Substitutions in an antibody Fv against an HTH gntR-type protein

The target was the HTH gntR-type domain-containing protein from Actinomycetes: MIDHEGPTPLYVQVADAVAARINTGELLPNRPIPSENQLVQEYGVARGTARKAIQLLRERGLVITVVGRGTYVAASTDGQAPAH

The starting Fv, with each chain numbered sequentially (H: for heavy, L: for light, target residues unprefixed), was: VH: EVQLLESGGGLVQPGGSLRLSCAASGFTISKVSMSWVRQAPGKGLEWVSSISGKGHSNYYADSVKGRFTISRDNSKNTLYLQMNSLRAEDTAVYYCARLNVTAVTTVSKEPVWGQGTTVTVSS VL: QAVLTQPASLSASPGASASLTCTLRSGINVGIMDIYWYQQKPGSPPQYLLRYMSDLMKQQGSGVPSRFSGSKDASANAGILLISGLQSEDEADYYCMIFRRMGNVFGGGTKLTVL

Folding the sequences together gives this model.
């Protein structure tokens, strides 16, 4: 649920909502996440907010962007080893 | 009360297999990502594997990929780790954990750890 | 290069403050990472202390005293766990963690000694 009146930035809330759908398995590896336009419609946010949300997901490694194809849920880790 | 209880650890020779179980109570694992984390004697925490709530998305550390399989039985509210081709370096305490850490806002589901089960791989 | 780097040990006196750092590898911006902190005493599983993204996006673990707090040092690219009013029971190992590339990444841990 997006809280438009609260202090938490909307792009963080949108990213959190998408991450939750990944955690439940609603959004599957190697399958697309909602586009910027779909996130705008679904969550009632500005396009810039949706773009920032996708960027946050990407920087955290939850999604990958495939040039010319879109943004997808990451399929697997690339060998995340424990930090030394 | 939220609890995770691991079982199935033991002594095994290199090349052997073990299956760990983690019984969850106080919450439904079908809605959250669940993880296994291990800790070798005197060492730090090492993430091993995670699985999505519906069980369709499985992720592994490189050190165990191809040898370990994470699974869940949502009807029993139980998480599993099948460990094959065990090596001495797999010796550790294995923790079951709810590390629903993808949320960046205020969420009600804080991390929860089990008590651990010990796996010893020795000839 | 390690993803998260923590000093191996730190000593501080009772009543003082300890500042535990968790430095992220170059190329990972601490400013957009939610940093989780755990305490572990010998023979026990880790216990959740808190998470910190920002002053507006943080969470204290249930039952965790307010003398434990999180922050970030952007210039050092580091998350910080501050423990004020140190007590003998704060002697423990402390781990930071982030979620990255569909897995959990832990720091190497800091052993805090209170003397």
């Amino acid at each position: 649920m997006i809280d438009h009146e609260g202090p938490t930035p909307l792009y963080v809330q949108v990213a959190d909502a998408v991450a939750a759908r990944i955690n439940t398995g609603e959004l599957l590896p190697n399958r697309p996440i909602p586009s910027e336009n779909q996130l705008v419609q679904e969550y009632g946010v500005a396009r810039g907010t949706a773009r920032k949300a996708i960027q946050l997901l990407r920087e955290r490694g939850l999604v990958i962007t495939v040039v010319g194809r879109g943004t997808y849920v990451a399929a697997s880790t690339d060998g995340q080893a424990p930090a030394h | 009360e939220v609890q995770l209880l691991e079982s199935g650890g033991g002594l095994v020779q290199p090349g052997g297999s073990l299956r760990l179980s983690c019984a969850a109570s106080g919450f439904t694992i079908s809605k959250v990502s669940m993880s296994w984390v291990r800790q070798a004697p005197g060492k730090g925490l090492e993430w091993v594997s995670s699985i999505s709530g519906k069980g369709h998305s499985n992720y592994y550390a490189d050190s165990v990929k191809g040898r370990f399989t994470i699974s869940r039985d949502n009807s029993k509210n139980t998480l599993y780790l099948q460990m094959n081709s065990l090596r001495a370096e797999d010796t550790a305490v294995y923790y079951c954990a709810r590390l629903n850490v993808t949320a960046v806002t205020t969420v009600s589901k804080e991390p929860v750890w089990g008590q651990g089960t010990t796996v010893t791989v020795s000839s | 290069q390690a993803v998260l780097t923590q000093p191996a040990s730190l000593s501080a006196s009772p009543g003082a403050s300890a500042s535990l750092t968790c430095t992220l590898r170059s190329g990972i911006n601490v400013g957009i990472m939610d940093i989780y902190w755990y305490q572990q005493k010998p023979g026990s599983p880790p216990q959740y202390l808190l998470r910190y993204m920002s002053d507006l996006m943080k969470q204290q673990g249930s039952g965790v005293p307010s003398r434990f707090s999180g922050s970030k040092d952007a210039s050092a690219n580091a998350g910080i766990l501050l423990i004020s009013g140190l007590q003998s029971e704060d002697e423990a190992d402390y781990y930071c963690m982030i979620f990255r590339r569909m897995g959990n990444v832990f720091g190497g841990g800091t052993k805090l000694t209170v003397l």

Every structure described here, and every gain, loss or tie in binding, was computed rather than measured.

1. The first mutant had isoleucine in place of H:His56 and histidine in place of L:Arg101. It was predicted to bind about as strongly as its parent, the best design so far, which was retained. H:Ile56 rested against Leu28, which histidine had only grazed. L:His101 kept the contact with Gly61 and the backbone hydrogen bond to Arg60, which needs no particular side chain.

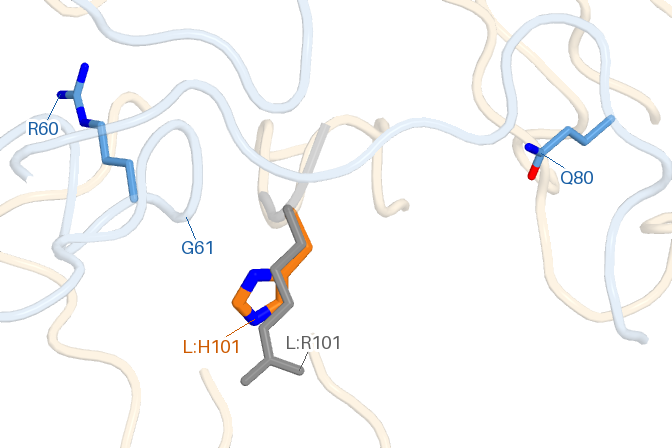
Histidine (orange) in place of L:Arg101 (gray), beside target Arg60 and Gly61 (blue). Only one of the repeated predictions is pictured each time, with dashes for its possible hydrogen bonds; the text follows the consensus of the predictions, so the two can differ.

2. The thing to know about glutamate in place of H:Thr102, with isoleucine in place of L:Met102, was that the pair greatly weakened the predicted interaction. The methionine had lain against Ile22, Leu62 and Ala74, and the threonine near Asp16. The mutant could not be placed reliably, so charge repulsion and a poorly fitting branched side chain both remained guesses.

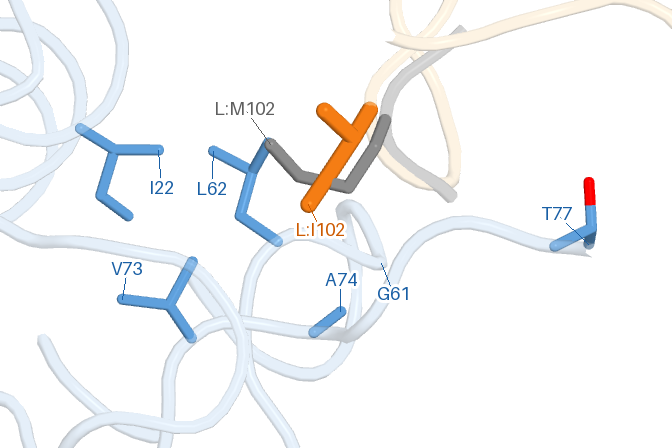
Isoleucine in place of L:Met102, with target Ile22, Leu62 and Ala74.

3. Relative to the parent, the mutant with asparagine in place of L:Arg101 was expected to bind far better, and it became the new parent. The backbone bond to Arg60 persisted, while the Gly61 contact went. Elsewhere, H:Asn58 gained a hydrogen bond to Ser76, H:Tyr60 met Asp78, and H:Lys65 replaced H:Trp47 against Thr77. A short, neutral side chain may have suited the surroundings of Arg60, though the local contacts did not explain so large a gain.

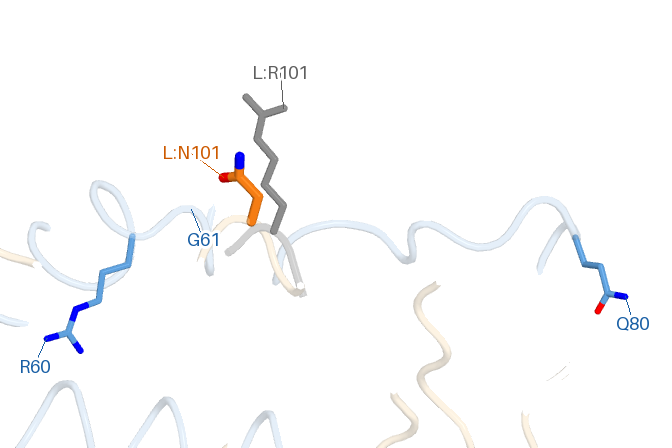
Asparagine in place of L:Arg101, with target Arg60, Gly61 and Gln80.

4. For the binder carrying tyrosine in place of H:Gly53, the modelled association was strongly disfavored relative to the parent. This CDR-H2 glycine had bonded backbone to backbone with Asn23 and Thr24, at the end of a target helix. No dependable pose emerged, probably because so close an approach left no room for a ring.

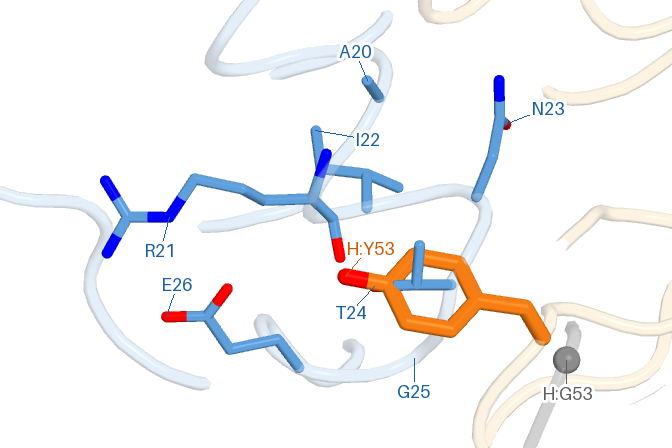
Tyrosine in place of H:Gly53, laid onto the parent's pose beside target Asn23 and Thr24.

5. The next mutant combined tyrosine in place of H:Gly53 with asparagine in place of H:Thr105. It was predicted to bind much more weakly than the parent, and its placement was again uncertain. H:Thr105 had made no consistent contact, and the tyrosine alone had already been enough for a large loss.

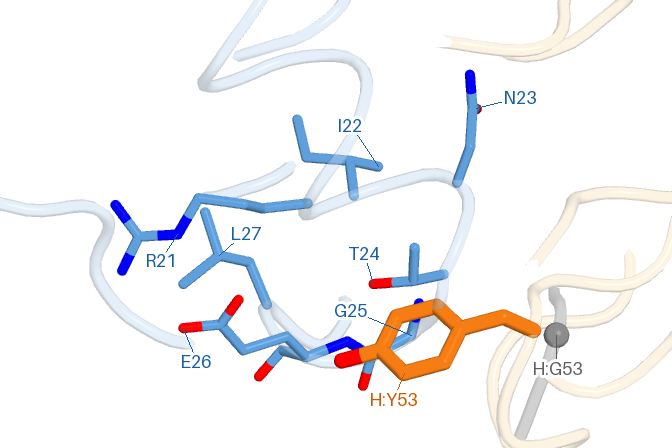
Tyrosine in place of H:Gly53 in the double mutant, overlaid on the parent's pose near target Asn23, Thr24 and Gly25.

6. The point about aspartate in place of L:Ile32 was that it left the computed interaction about the same, so the parent stayed. Both residues lay against Leu56 and Glu59 and bonded to Arg60 through the backbone. Those preserved contacts apparently mattered more than the new negative charge beside Glu59.

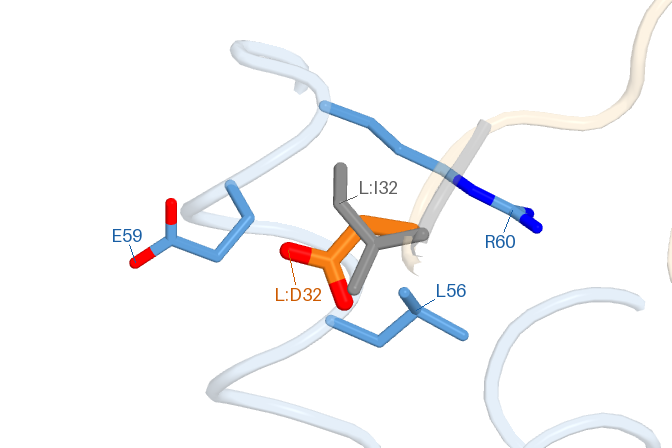
Aspartate in place of L:Ile32, with target Leu56, Glu59 and Arg60.

7. Compared with the parent, glycine in place of L:Asn101 plus phenylalanine in place of L:Met102 gave far worse predicted binding. Glycine kept the Arg60 backbone bond, and the ring reached beyond methionine's Leu62 contact to Ile22, Val73 and Ala74. However, the heavy chain lost contacts with Asn23 and Ser76. Either a looser loop or the added bulk could have been responsible.

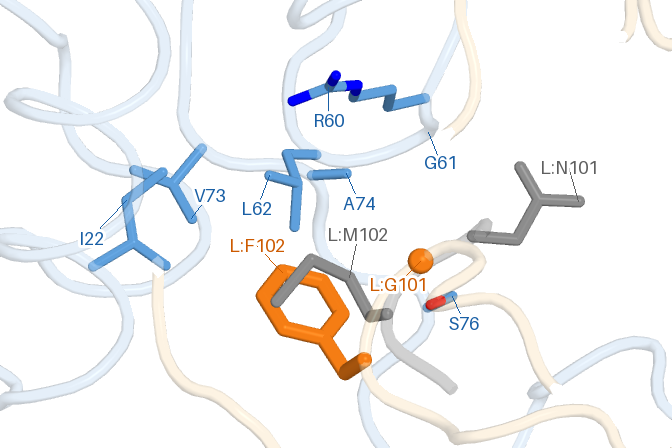
Glycine in place of L:Asn101 and phenylalanine in place of L:Met102, with target Ile22, Arg60, Leu62 and Val73.

8. For the binder carrying alanine in place of L:Asp34, the modelled association was on par with the parent, which was kept. The aspartate had only brushed Arg60, and alanine made no lasting contact. Neighboring L:Met33 also came away from Arg60, suggesting that these touches contributed little.

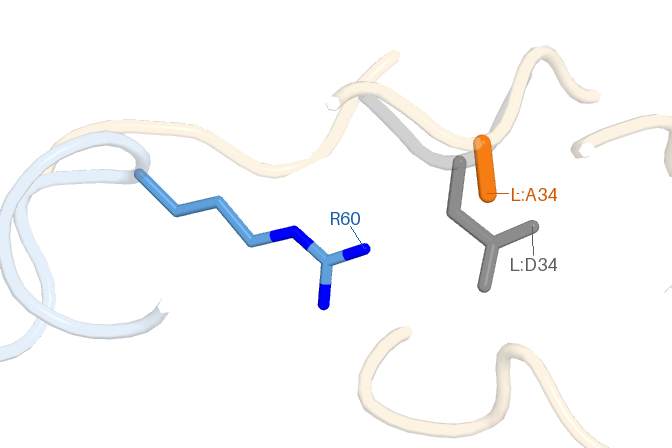
Alanine in place of L:Asp34, near target Arg60.

9. Tryptophan in place of L:Met102 was evaluated, and this mutant was predicted to bind more weakly than the parent. Where methionine had touched Leu62, the indole also met Ile22, Val73 and Ala74 and hydrogen-bonded to the Leu62 backbone. But the binder shifted, separating H:Ser33 from Asn23, H:Gly53 from Thr24 and H:Tyr60 from Asp78. The ring seemed to gain its contacts at the heavy chain's expense.

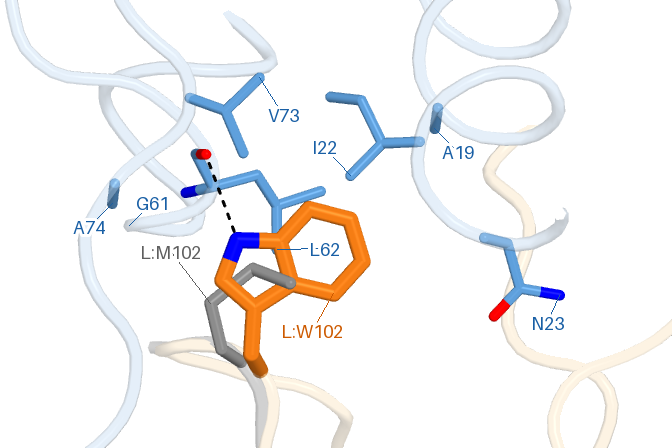
Tryptophan in place of L:Met102, with target Ile22, Leu62, Val73 and Ala74.

10. The thing to know about tyrosine in place of H:Asn100, with threonine in place of L:Phe99, was that together they sharply weakened the computed interaction. Tyrosine reached Ala19 and Asn23, where asparagine had held no stable contact. Threonine gave up the ring's packing against Leu62 and merely skimmed Arg60. Losing that hydrophobic contact was a plausible cause, but neither substitution was tested alone.

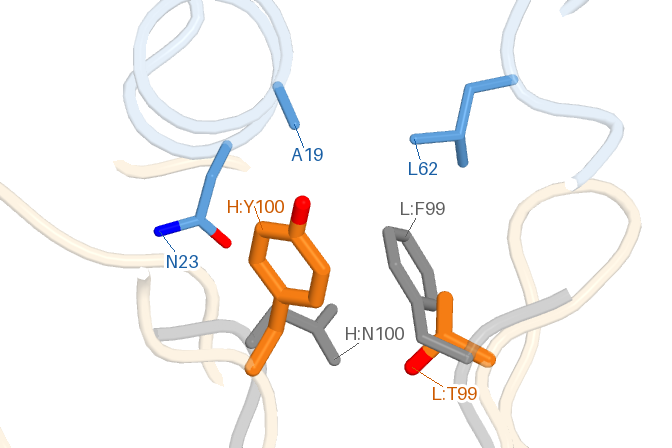
Tyrosine in place of H:Asn100 and threonine in place of L:Phe99, with target Ala19, Asn23 and Leu62.

11. Relative to the parent, the mutant with serine in place of L:Gly103 was expected to bind better, and it was carried forward. Glycine had had no steady partner, whereas serine settled against Thr77. H:Trp47 returned to Thr77, and H:Tyr59 met Ala75 and bonded to the Ala74 backbone. This hold on the target loop apparently outweighed losing the H:Asn58, H:Tyr60 and H:Lys65 contacts gained in mutant 3.

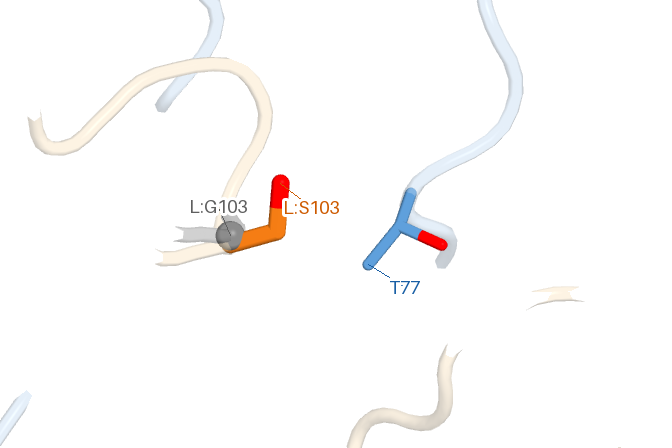
Serine in place of L:Gly103, beside target Thr77.

12. For the binder carrying glutamate in place of L:Arg100, the predicted association was heavily disfavored relative to the parent, and no trustworthy pose was found. The arginine had only grazed target Arg60, so direct contacts did not explain the loss. Perhaps it helped to shape CDR-L3.

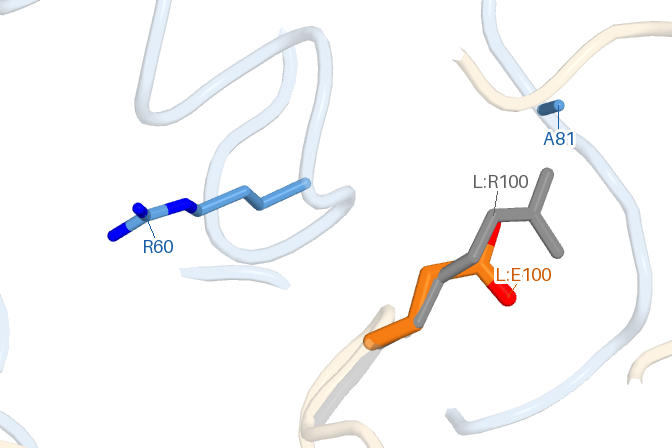
Glutamate in place of L:Arg100, laid onto the parent's pose near target Arg60 and Ala81.

13. Glutamine in place of H:Lys54 was evaluated together with glutamate in place of L:Phe99. This mutant was computed to bind much more weakly than the parent. Glutamine kept the backbone bond to Thr24 but left Gly25, glutamate scarcely reached Leu62, and L:Ser103 lost Thr77. As in mutant 10, removing the ring from Leu62 was a likely but unproven cause.

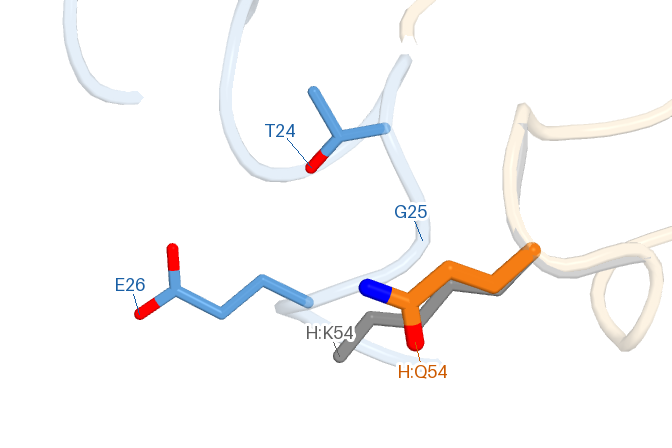
Glutamine in place of H:Lys54, with target Thr24, Gly25 and Glu26.

14. What mattered about threonine in place of H:Ser52, with arginine in place of H:Gly53, was that the pair greatly weakened the modelled interaction. The serine had lightly touched the stretch from Ile22 to Gly25, beside the glycine's backbone bonds. The mutant had no reliable pose, consistent with crowding at H:53, although the threonine may have contributed.

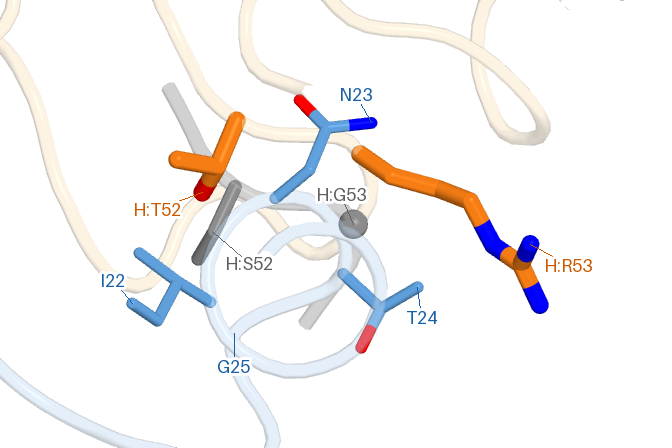
Threonine in place of H:Ser52 and arginine in place of H:Gly53, with target Ile22 through Gly25.

15. Against the parent, phenylalanine in place of L:Met102, this time alone, gave worse predicted binding. The ring kept methionine's contacts with Ile22 and Leu62 and added Ala74. Meanwhile, H:Tyr59 lost its hold on Ala74 and Ala75, and H:Trp47 left Thr77. As with tryptophan, bulk here appeared to displace the heavy chain.

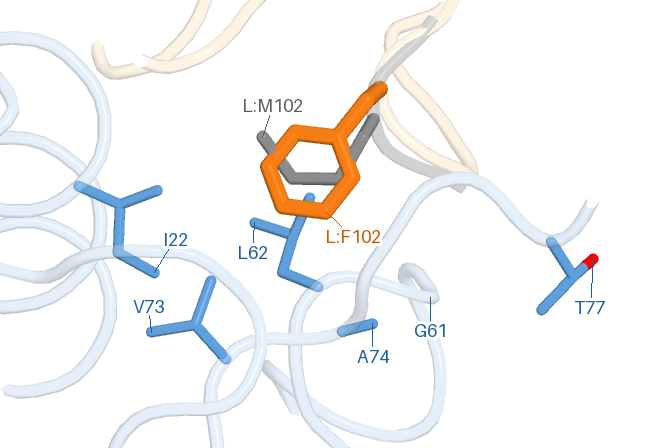
Phenylalanine in place of L:Met102, with target Ile22, Leu62, Ala74 and Thr77.

16. For the binder carrying tyrosine in place of H:Val32, the computed association roughly matched the parent's, and the substitution was not kept. Both side chains made only glancing contact with Asn23, suggesting a peripheral position. L:Ser103 slipped off Thr77 without evident cost.

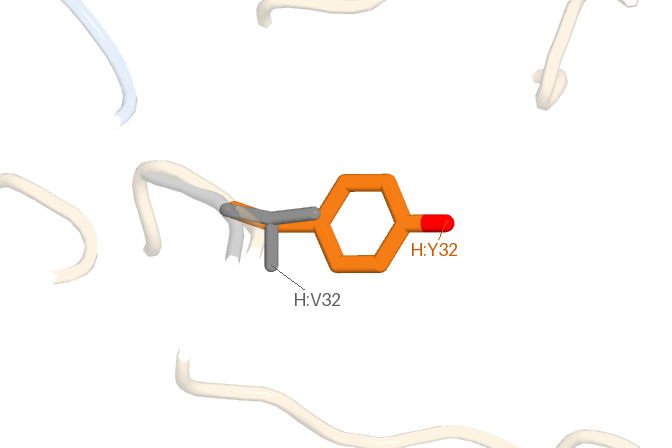
Tyrosine in place of H:Val32, with no target residue near enough to draw.

17. Asparagine in place of H:Ser57 was evaluated with tryptophan in place of L:Phe99. This mutant was predicted to bind more strongly than the parent, and both substitutions were kept. Asparagine retained serine's contact with Pro29 and added hydrogen bonds to the backbones of Ile22 and Leu27. Tryptophan still covered Leu62 and extended to Ala19 and Asn23. H:His56 also met Leu28, while contacts of H:Thr102 with Ala20, H:Val104 with Asp16 and L:Met102 with Ile22 lapsed. Either substitution, or both, could have supplied the gain.

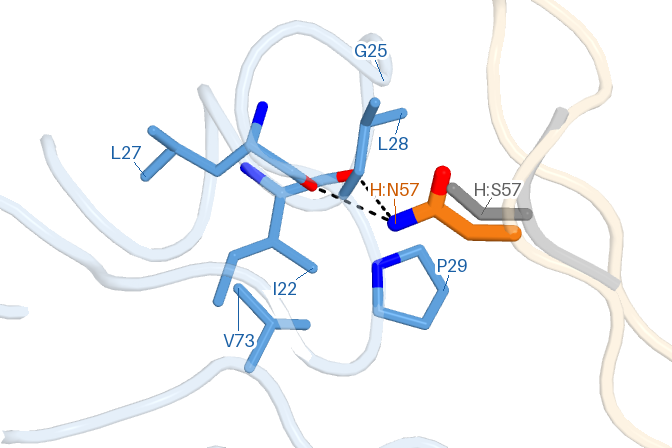
Asparagine in place of H:Ser57, with target Ile22, Leu27 and Pro29.

That mutant was the best of the series and was predicted to bind far better than the start. It carried H:Asn57, L:Trp99, L:Asn101 and L:Ser103: VH: EVQLLESGGGLVQPGGSLRLSCAASGFTISKVSMSWVRQAPGKGLEWVSSISGKGHNNYYADSVKGRFTISRDNSKNTLYLQMNSLRAEDTAVYYCARLNVTAVTTVSKEPVWGQGTTVTVSS VL: QAVLTQPASLSASPGASASLTCTLRSGINVGIMDIYWYQQKPGSPPQYLLRYMSDLMKQQGSGVPSRFSGSKDASANAGILLISGLQSEDEADYYCMIWRNMSNVFGGGTKLTVL

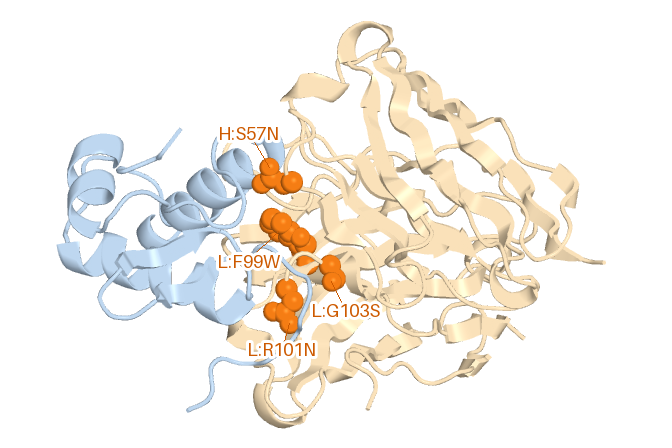
The final complex, with the target pale blue, the binder pale orange and the side chains changed from the start as orange spheres.

Overall, the predictions favored a binder that held this target mainly through CDR-H2 and CDR-L3. In CDR-H2, they favored glycine at H:53, allowing a close backbone approach to Asn23 and Thr24, with H:Tyr59 lying along the loop from Ala74 to Thr77. Asparagine at H:57, bonding to the target backbone, was favored jointly with a large aromatic at L:99 over Ala19, Asn23 and Leu62. The rest of CDR-L3 did best with arginine at L:100, a short neutral amide at L:101, flexible methionine at L:102 against Leu62, and serine at L:103.

The changes tried at H:32, L:32 and L:34 made little predicted difference. The models argued against bulky residues at H:53, aromatic rings at L:102, charge reversal at L:100 and, from paired substitutions only, small polar or acidic residues at L:99. A larger side chain at L:102 touched more of the target yet fared worse, so added contacts were best judged alongside what the rest of the interface lost.